A tryptophan, with its broad, flat ring, stands out among the strands and loops of the site considered here. The target is dynein axonemal assembly factor 10 (dnaaf10) from Dictyostelium discoideum, and the binder is a 123-residue nanobody.

Target sequence: MSALGESNNKQNGKEILHNYVTKKLTSQPYSCQWIPTSCSVVTVGKKTSGGISKGDIKIHQLEFDDTSGDPKLNLVYENEFTNPFRCLSFFKQANQLQQQDNRKFITGDFNGQISEWDSDICDIPIWGVKGAHQGSISAIDAYADNLVVCGGKDGTIKVYDTRIKPNSANDNNGNNSSPISTFEQTNKSNCWSICTNDNNIIAGFENGDLNIYNLKTNSIQSTTKLNGGICSIDSNDRSNILNQFLITTNKSFISIASFNNNNNNNIEFKDYDINKEPNQTIWSGIYSPWNKKDNENIFTIAQGDGSVSMYRDDCKLIDKVLVSDLPILSLDYSKDRKGLLCCISLKKQLSILISPC

Starting nanobody: EVQLVESGGGLVQAGGSLRLFCAASGFTFSSYSMAWLRQAPGKRREWVALISEGGDTDYADSVKDRFTISRDNAKNTVSLQMNSLKPEDTAIYFCATREEEVYPNSRYIFDLWGQGTQVTVSS

Nothing here is measured: structures and binding effects are both computational predictions. Numbering runs sequentially along each chain and follows no antibody scheme. Each step tests a substitution against the baseline, the best design so far. The first baseline is the starting nanobody, which has no reliable predicted placement on the target.

## Step 1: N105D

Suppose N105D is introduced into CDR3, the binder's third antigen-binding loop. What happens to binding?

Prediction: It likely improves a great deal. The binder now takes a defined position, with its D105 hydrogen-bonding to target T281 and resting against T281 and W283. A carboxylate is a good partner for a threonine hydroxyl, but asparagine can also hydrogen-bond, so these contacts do not fully explain the gain. N105D joins the baseline.

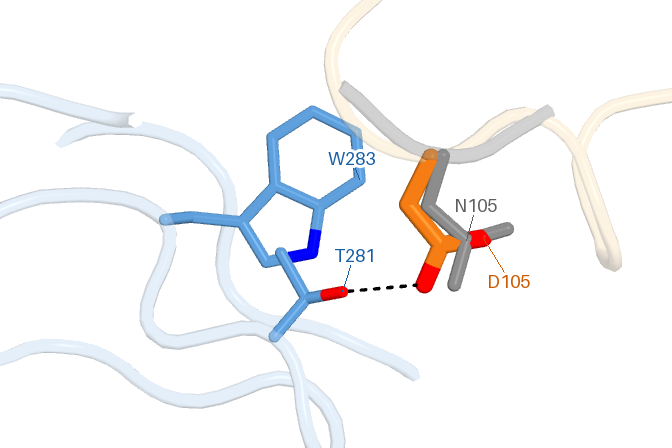
N105D beside target T281 and W283, with the old side chain gray, the new one orange and target residues blue. Each close-up shows one of several predicted models, with close polar atoms joined by dashes; a bond that most other predictions lack is treated as absent in the text.

## Step 2: D111H

For the D111H variant, what is the direction of any change in binding?

Prediction: Steeply downward. In the baseline, D111 of CDR3 forms a salt bridge with target K46. With histidine, the binder can no longer be placed reliably, plausibly because a bulkier, mostly neutral ring cannot pair with the lysine's positive charge. D111 stays.

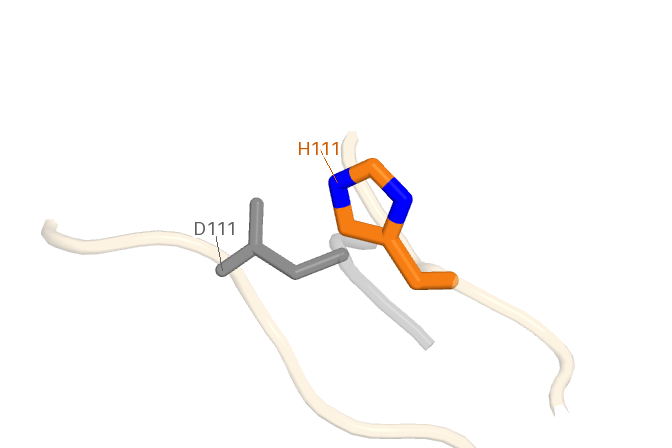
D111H, with the old binder laid onto the new pose and no target residue near enough to draw.

## Step 3: L112H

In which direction does L112H push binding?

Prediction: Nowhere much; it stays about level. L112, at the end of CDR3, has no consistent target partner, and histidine only grazes target T48 and G51. Elsewhere, binder R44 gains a hydrogen bond to the backbone of target G304 and contact with D305, while binder E99 forms a salt bridge with target K46. These additions bring no clear benefit, and L112 stays.

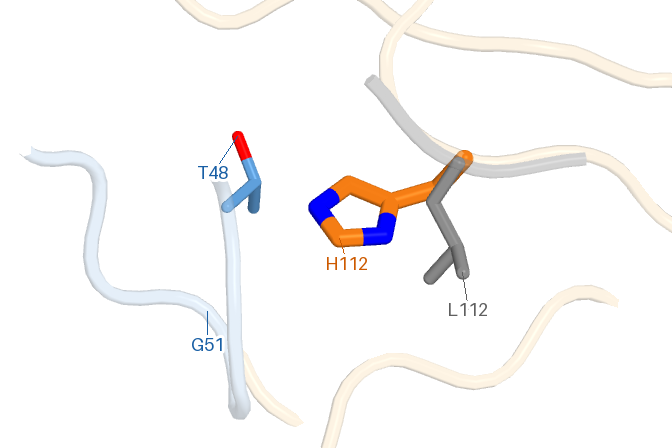
L112H beside target T48 and G51.

## Step 4: E100A

Consider E100A. Does it raise, lower or preserve binding?

Prediction: It lowers it. E100 in CDR3 forms a salt bridge with target K46 and lies against target F110, whereas alanine merely brushes K46. New contacts from binder Q39 to target D325 and from binder R44 to target D305 do not make up the difference. A methyl group seems too short to serve this patch, and E100 stays.

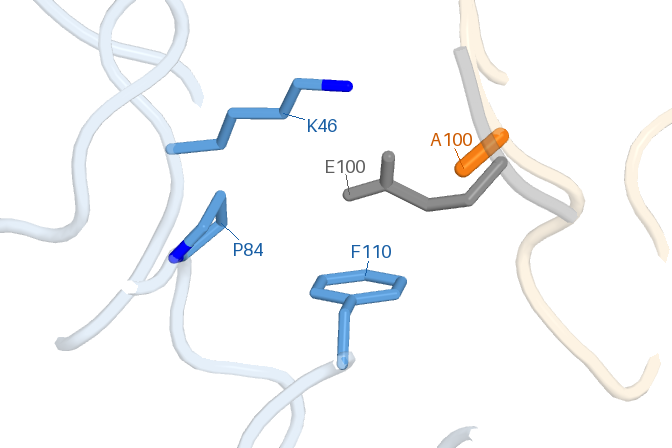
E100A beside target K46, P84 and F110.

## Step 5: R107K

How would you characterise the effect of R107K on binding?

Prediction: Strongly unfavourable. R107 in CDR3 donates a hydrogen bond to the backbone of N279, in a target loop. With lysine, the modelled complex becomes uncertain. Both side chains are positive, so the reach or hydrogen-bonding geometry of arginine probably matters more than charge alone. R107 stays.

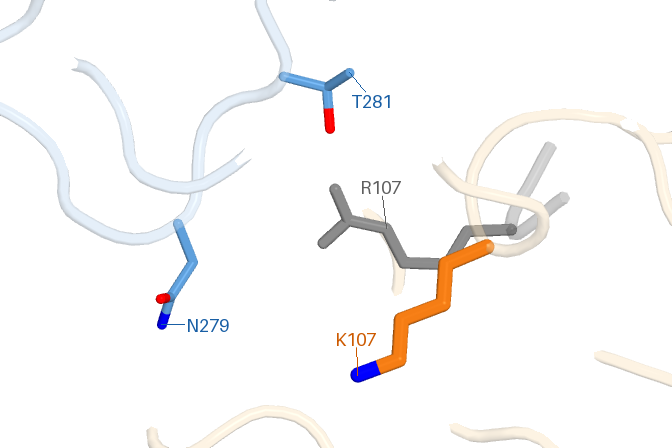
R107K beside target N279 and T281.

## Step 6: L112Y

Suppose L112Y is swapped in. Is that an upgrade for binding?

Prediction: Yes, an upgrade. Where leucine makes no lasting contact, tyrosine lies against G51 in a target loop and hydrogen-bonds to its backbone. Glycine leaves its backbone accessible, and tyrosine may combine the length and polarity to engage it better than either leucine or histidine. L112Y joins the baseline.

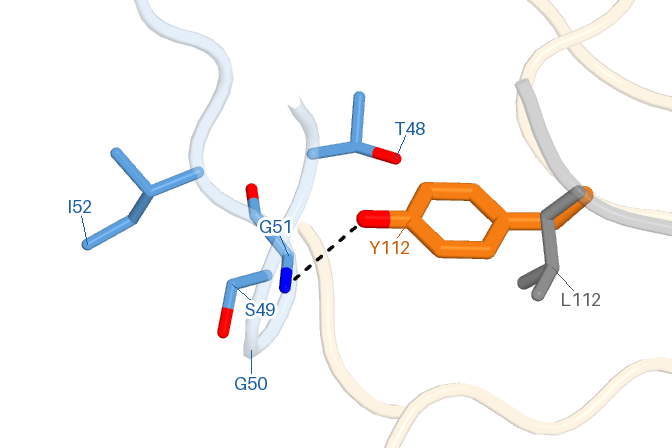
L112Y beside target T48, S49, G50, G51 and I52.

## Step 7: E100W

Suppose E100W is introduced. What happens to binding?

Prediction: Probably little change. The glutamate's salt bridge with target K46 goes, but tryptophan spreads over target K46, S53, P84 and F110 and hydrogen-bonds to target N111. Binder V102 also gains contact with target W283, and binder Y112 with target T48. The added packing may roughly repay the lost charge pair. The baseline keeps E100.

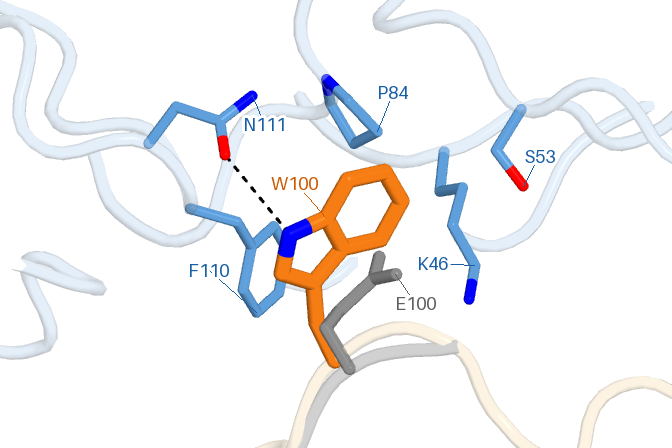
E100W beside target K46, S53, P84, F110 and N111.

## Step 8: D105V

For the D105V variant, which way does binding move, if at all?

Prediction: Sharply downward. Binder D105 hydrogen-bonds to target T281 and sits against T281 and W283; with valine, no dependable binding arrangement emerges. Valine's branched, nonpolar side chain cannot make that bond, which suggests a need for a polar group here. D105 stays.

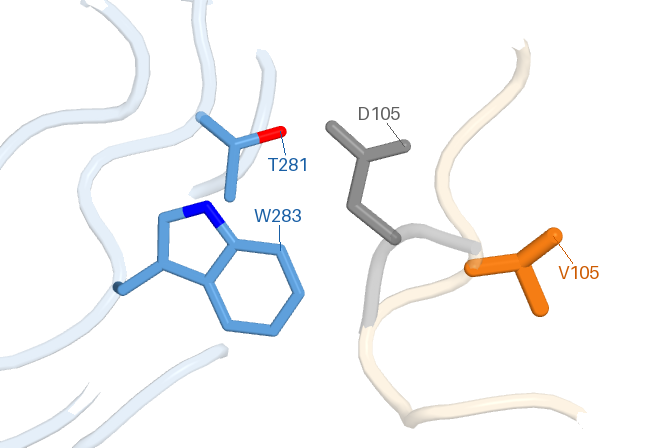
D105V beside target T281 and W283.

## Step 9: E100Y

In which direction does E100Y push binding?

Prediction: Slightly upward. Tyrosine gives up the salt bridge with target K46, keeps contact with F110 and adds P84. Binder Y32, in CDR1, gains a hydrogen bond to the backbone of target G51, binder E99 gains one to target S53, and binder V102 meets target W283.

An aromatic ring suits a proline and phenylalanine surface and may offset the lost salt bridge as alanine cannot. The contacts do not settle why tyrosine edges ahead when tryptophan only draws level. E100Y joins the baseline.

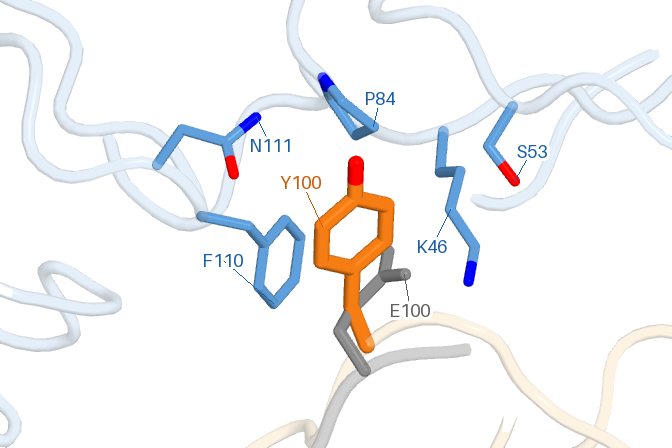
E100Y beside target K46, S53, P84, F110 and N111.

## Step 10: D111N

Consider D111N in the binder. Does it raise, lower or preserve binding?

Prediction: It lowers it greatly. Binder D111 pairs with target K46 and touches target T48, and the variant has no trustworthy pose. Asparagine nearly matches aspartate in shape but is neutral, which points to the negative charge as the important feature. D111 stays.

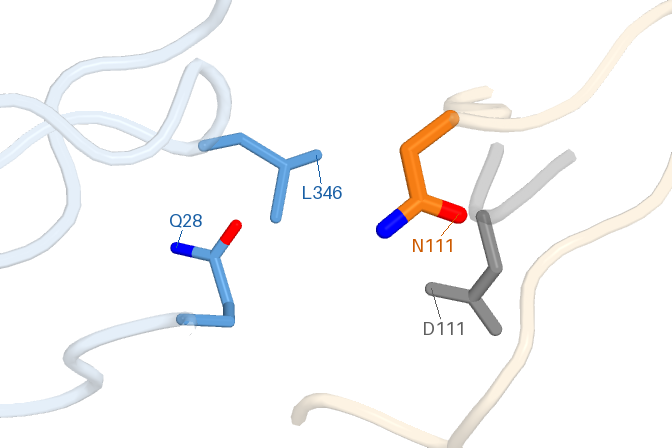
D111N, with the old binder laid onto the new pose and target Q28 and L346 drawn.

## Step 11: V102K

How would you characterise the effect of V102K on binding?

Prediction: Unfavourable; binding suffers badly. V102 in CDR3 nestles among target Y30, R86, F110 and W283. Lysine leaves the binder's position unresolved, probably because a long, positive side chain fits poorly among aromatic rings and beside an arginine. V102 stays.

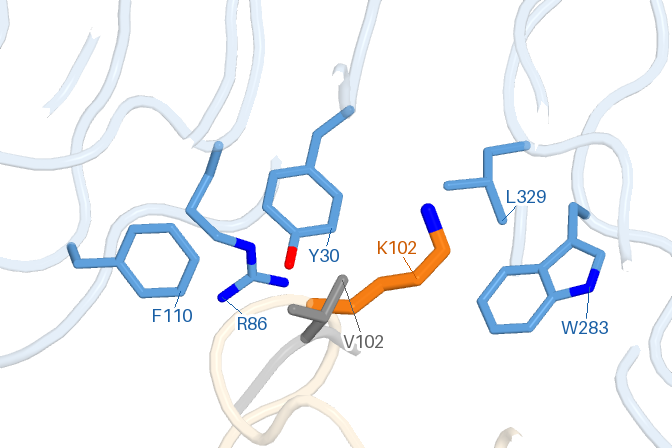
V102K beside target Y30, R86, F110, W283 and L329.

## Step 12: D111Y

Suppose D111Y is swapped in. Is that an upgrade for binding?

Prediction: No, a large downgrade. Tyrosine replaces the aspartate that engages target K46 and T48, and no convincing complex results. Like histidine and asparagine, it lacks the negative charge, so loss of the salt bridge is again the likely cause. D111 stays.

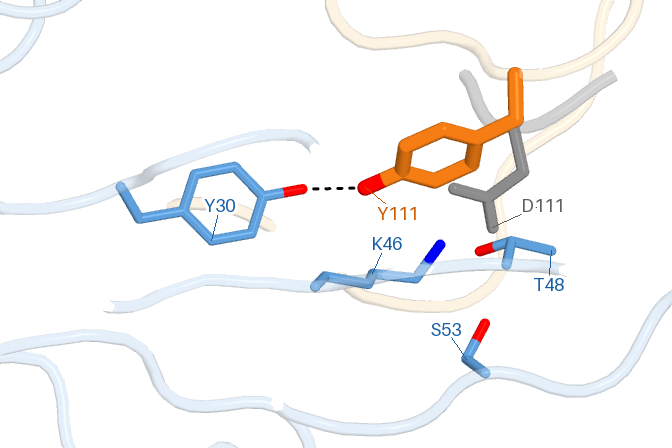
D111Y beside target Y30, K46, T48 and S53.

## Step 13: P104A

Suppose P104A is introduced. What happens to binding?

Prediction: It probably weakens severely. P104 in CDR3 fits against target W192, C231 and W283, whereas the alanine variant cannot be positioned with confidence. Proline offers a ring to the tryptophans and also stiffens the binder's loop; losing either property could be responsible. P104 stays.

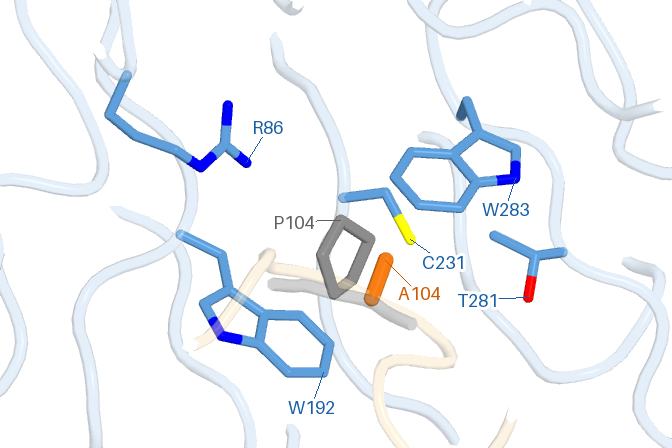
P104A beside target R86, W192, C231, T281 and W283.

## Step 14: D105N

For the D105N variant, what is the direction of any change in binding?

Prediction: No clear change in either direction. Like aspartate, asparagine hydrogen-bonds to target T281 and rests against T281 and W283. Binder Y112 gains contact with target T48, while binder R107 loses its bond to target N279 and binder I109 loses contact with target W283.

This reverses step 1 without undoing its predicted gain. Perhaps the binder, now carrying Y100 and Y112, has enough other support to make the charge at 105 dispensable. The baseline keeps D105.

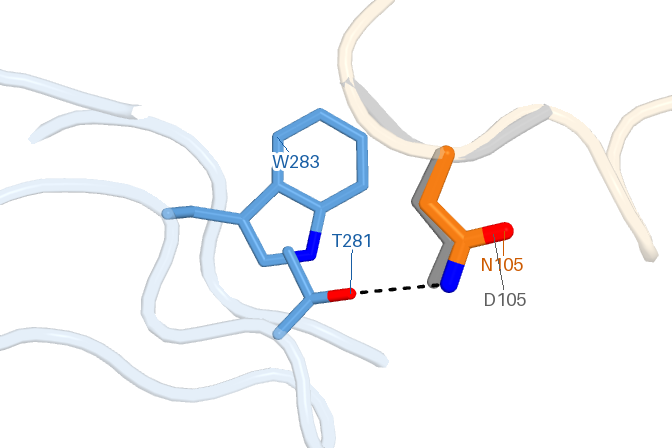
D105N beside target T281 and W283.

## The resulting design

The best design overall is the baseline from step 9, carrying N105D, L112Y and E100Y. It is predicted to bind far better than the start, with a confidently modelled interface.

Final sequence: EVQLVESGGGLVQAGGSLRLFCAASGFTFSSYSMAWLRQAPGKRREWVALISEGGDTDYADSVKDRFTISRDNAKNTVSLQMNSLKPEDTAIYFCATREYEVYPDSRYIFDYWGQGTQVTVSS

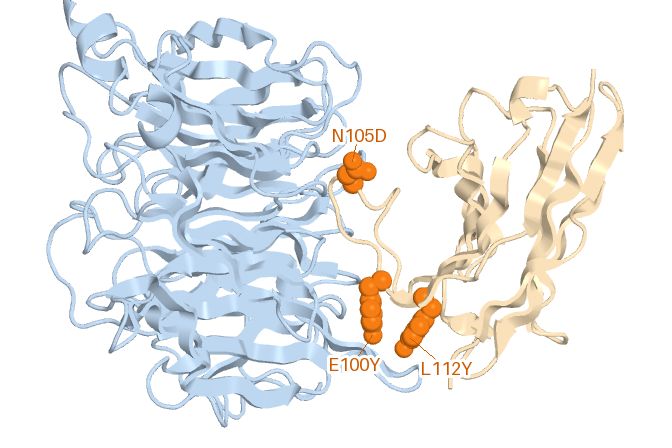
The whole final complex, with the target pale blue, the binder pale orange and the side chains that differ from the start as orange spheres.

## What this target wants

The predictions favour an interface carried by CDR3, with compact nonpolar side chains around target W283. Binder V102 fits among target Y30, R86, F110 and W283, and binder P104 lies against target W192, C231 and W283. Binder Y103 (on target R86, N190 and W192) and I109 (on target W283 and L346) add contacts, though neither is tested by substitution.

Around this centre, they favour a negative charge at binder position 111 for target K46, arginine at 107 near the backbone of target N279, and a small hydrogen-bonding residue at 105 for target T281. Aspartate is the safer choice at 105, since asparagine matches it only in the later background. Tyrosine is preferred at binder position 112, against target G51, and by a slight margin at 100, against target P84 and F110.

The predictions argue against removing the binder's charge at 111, placing lysine at 102 or valine at 105, and trimming 100 or 104 to alanine. Even conservative substitutions call for care: R107K and D111N both bring large predicted losses in binding.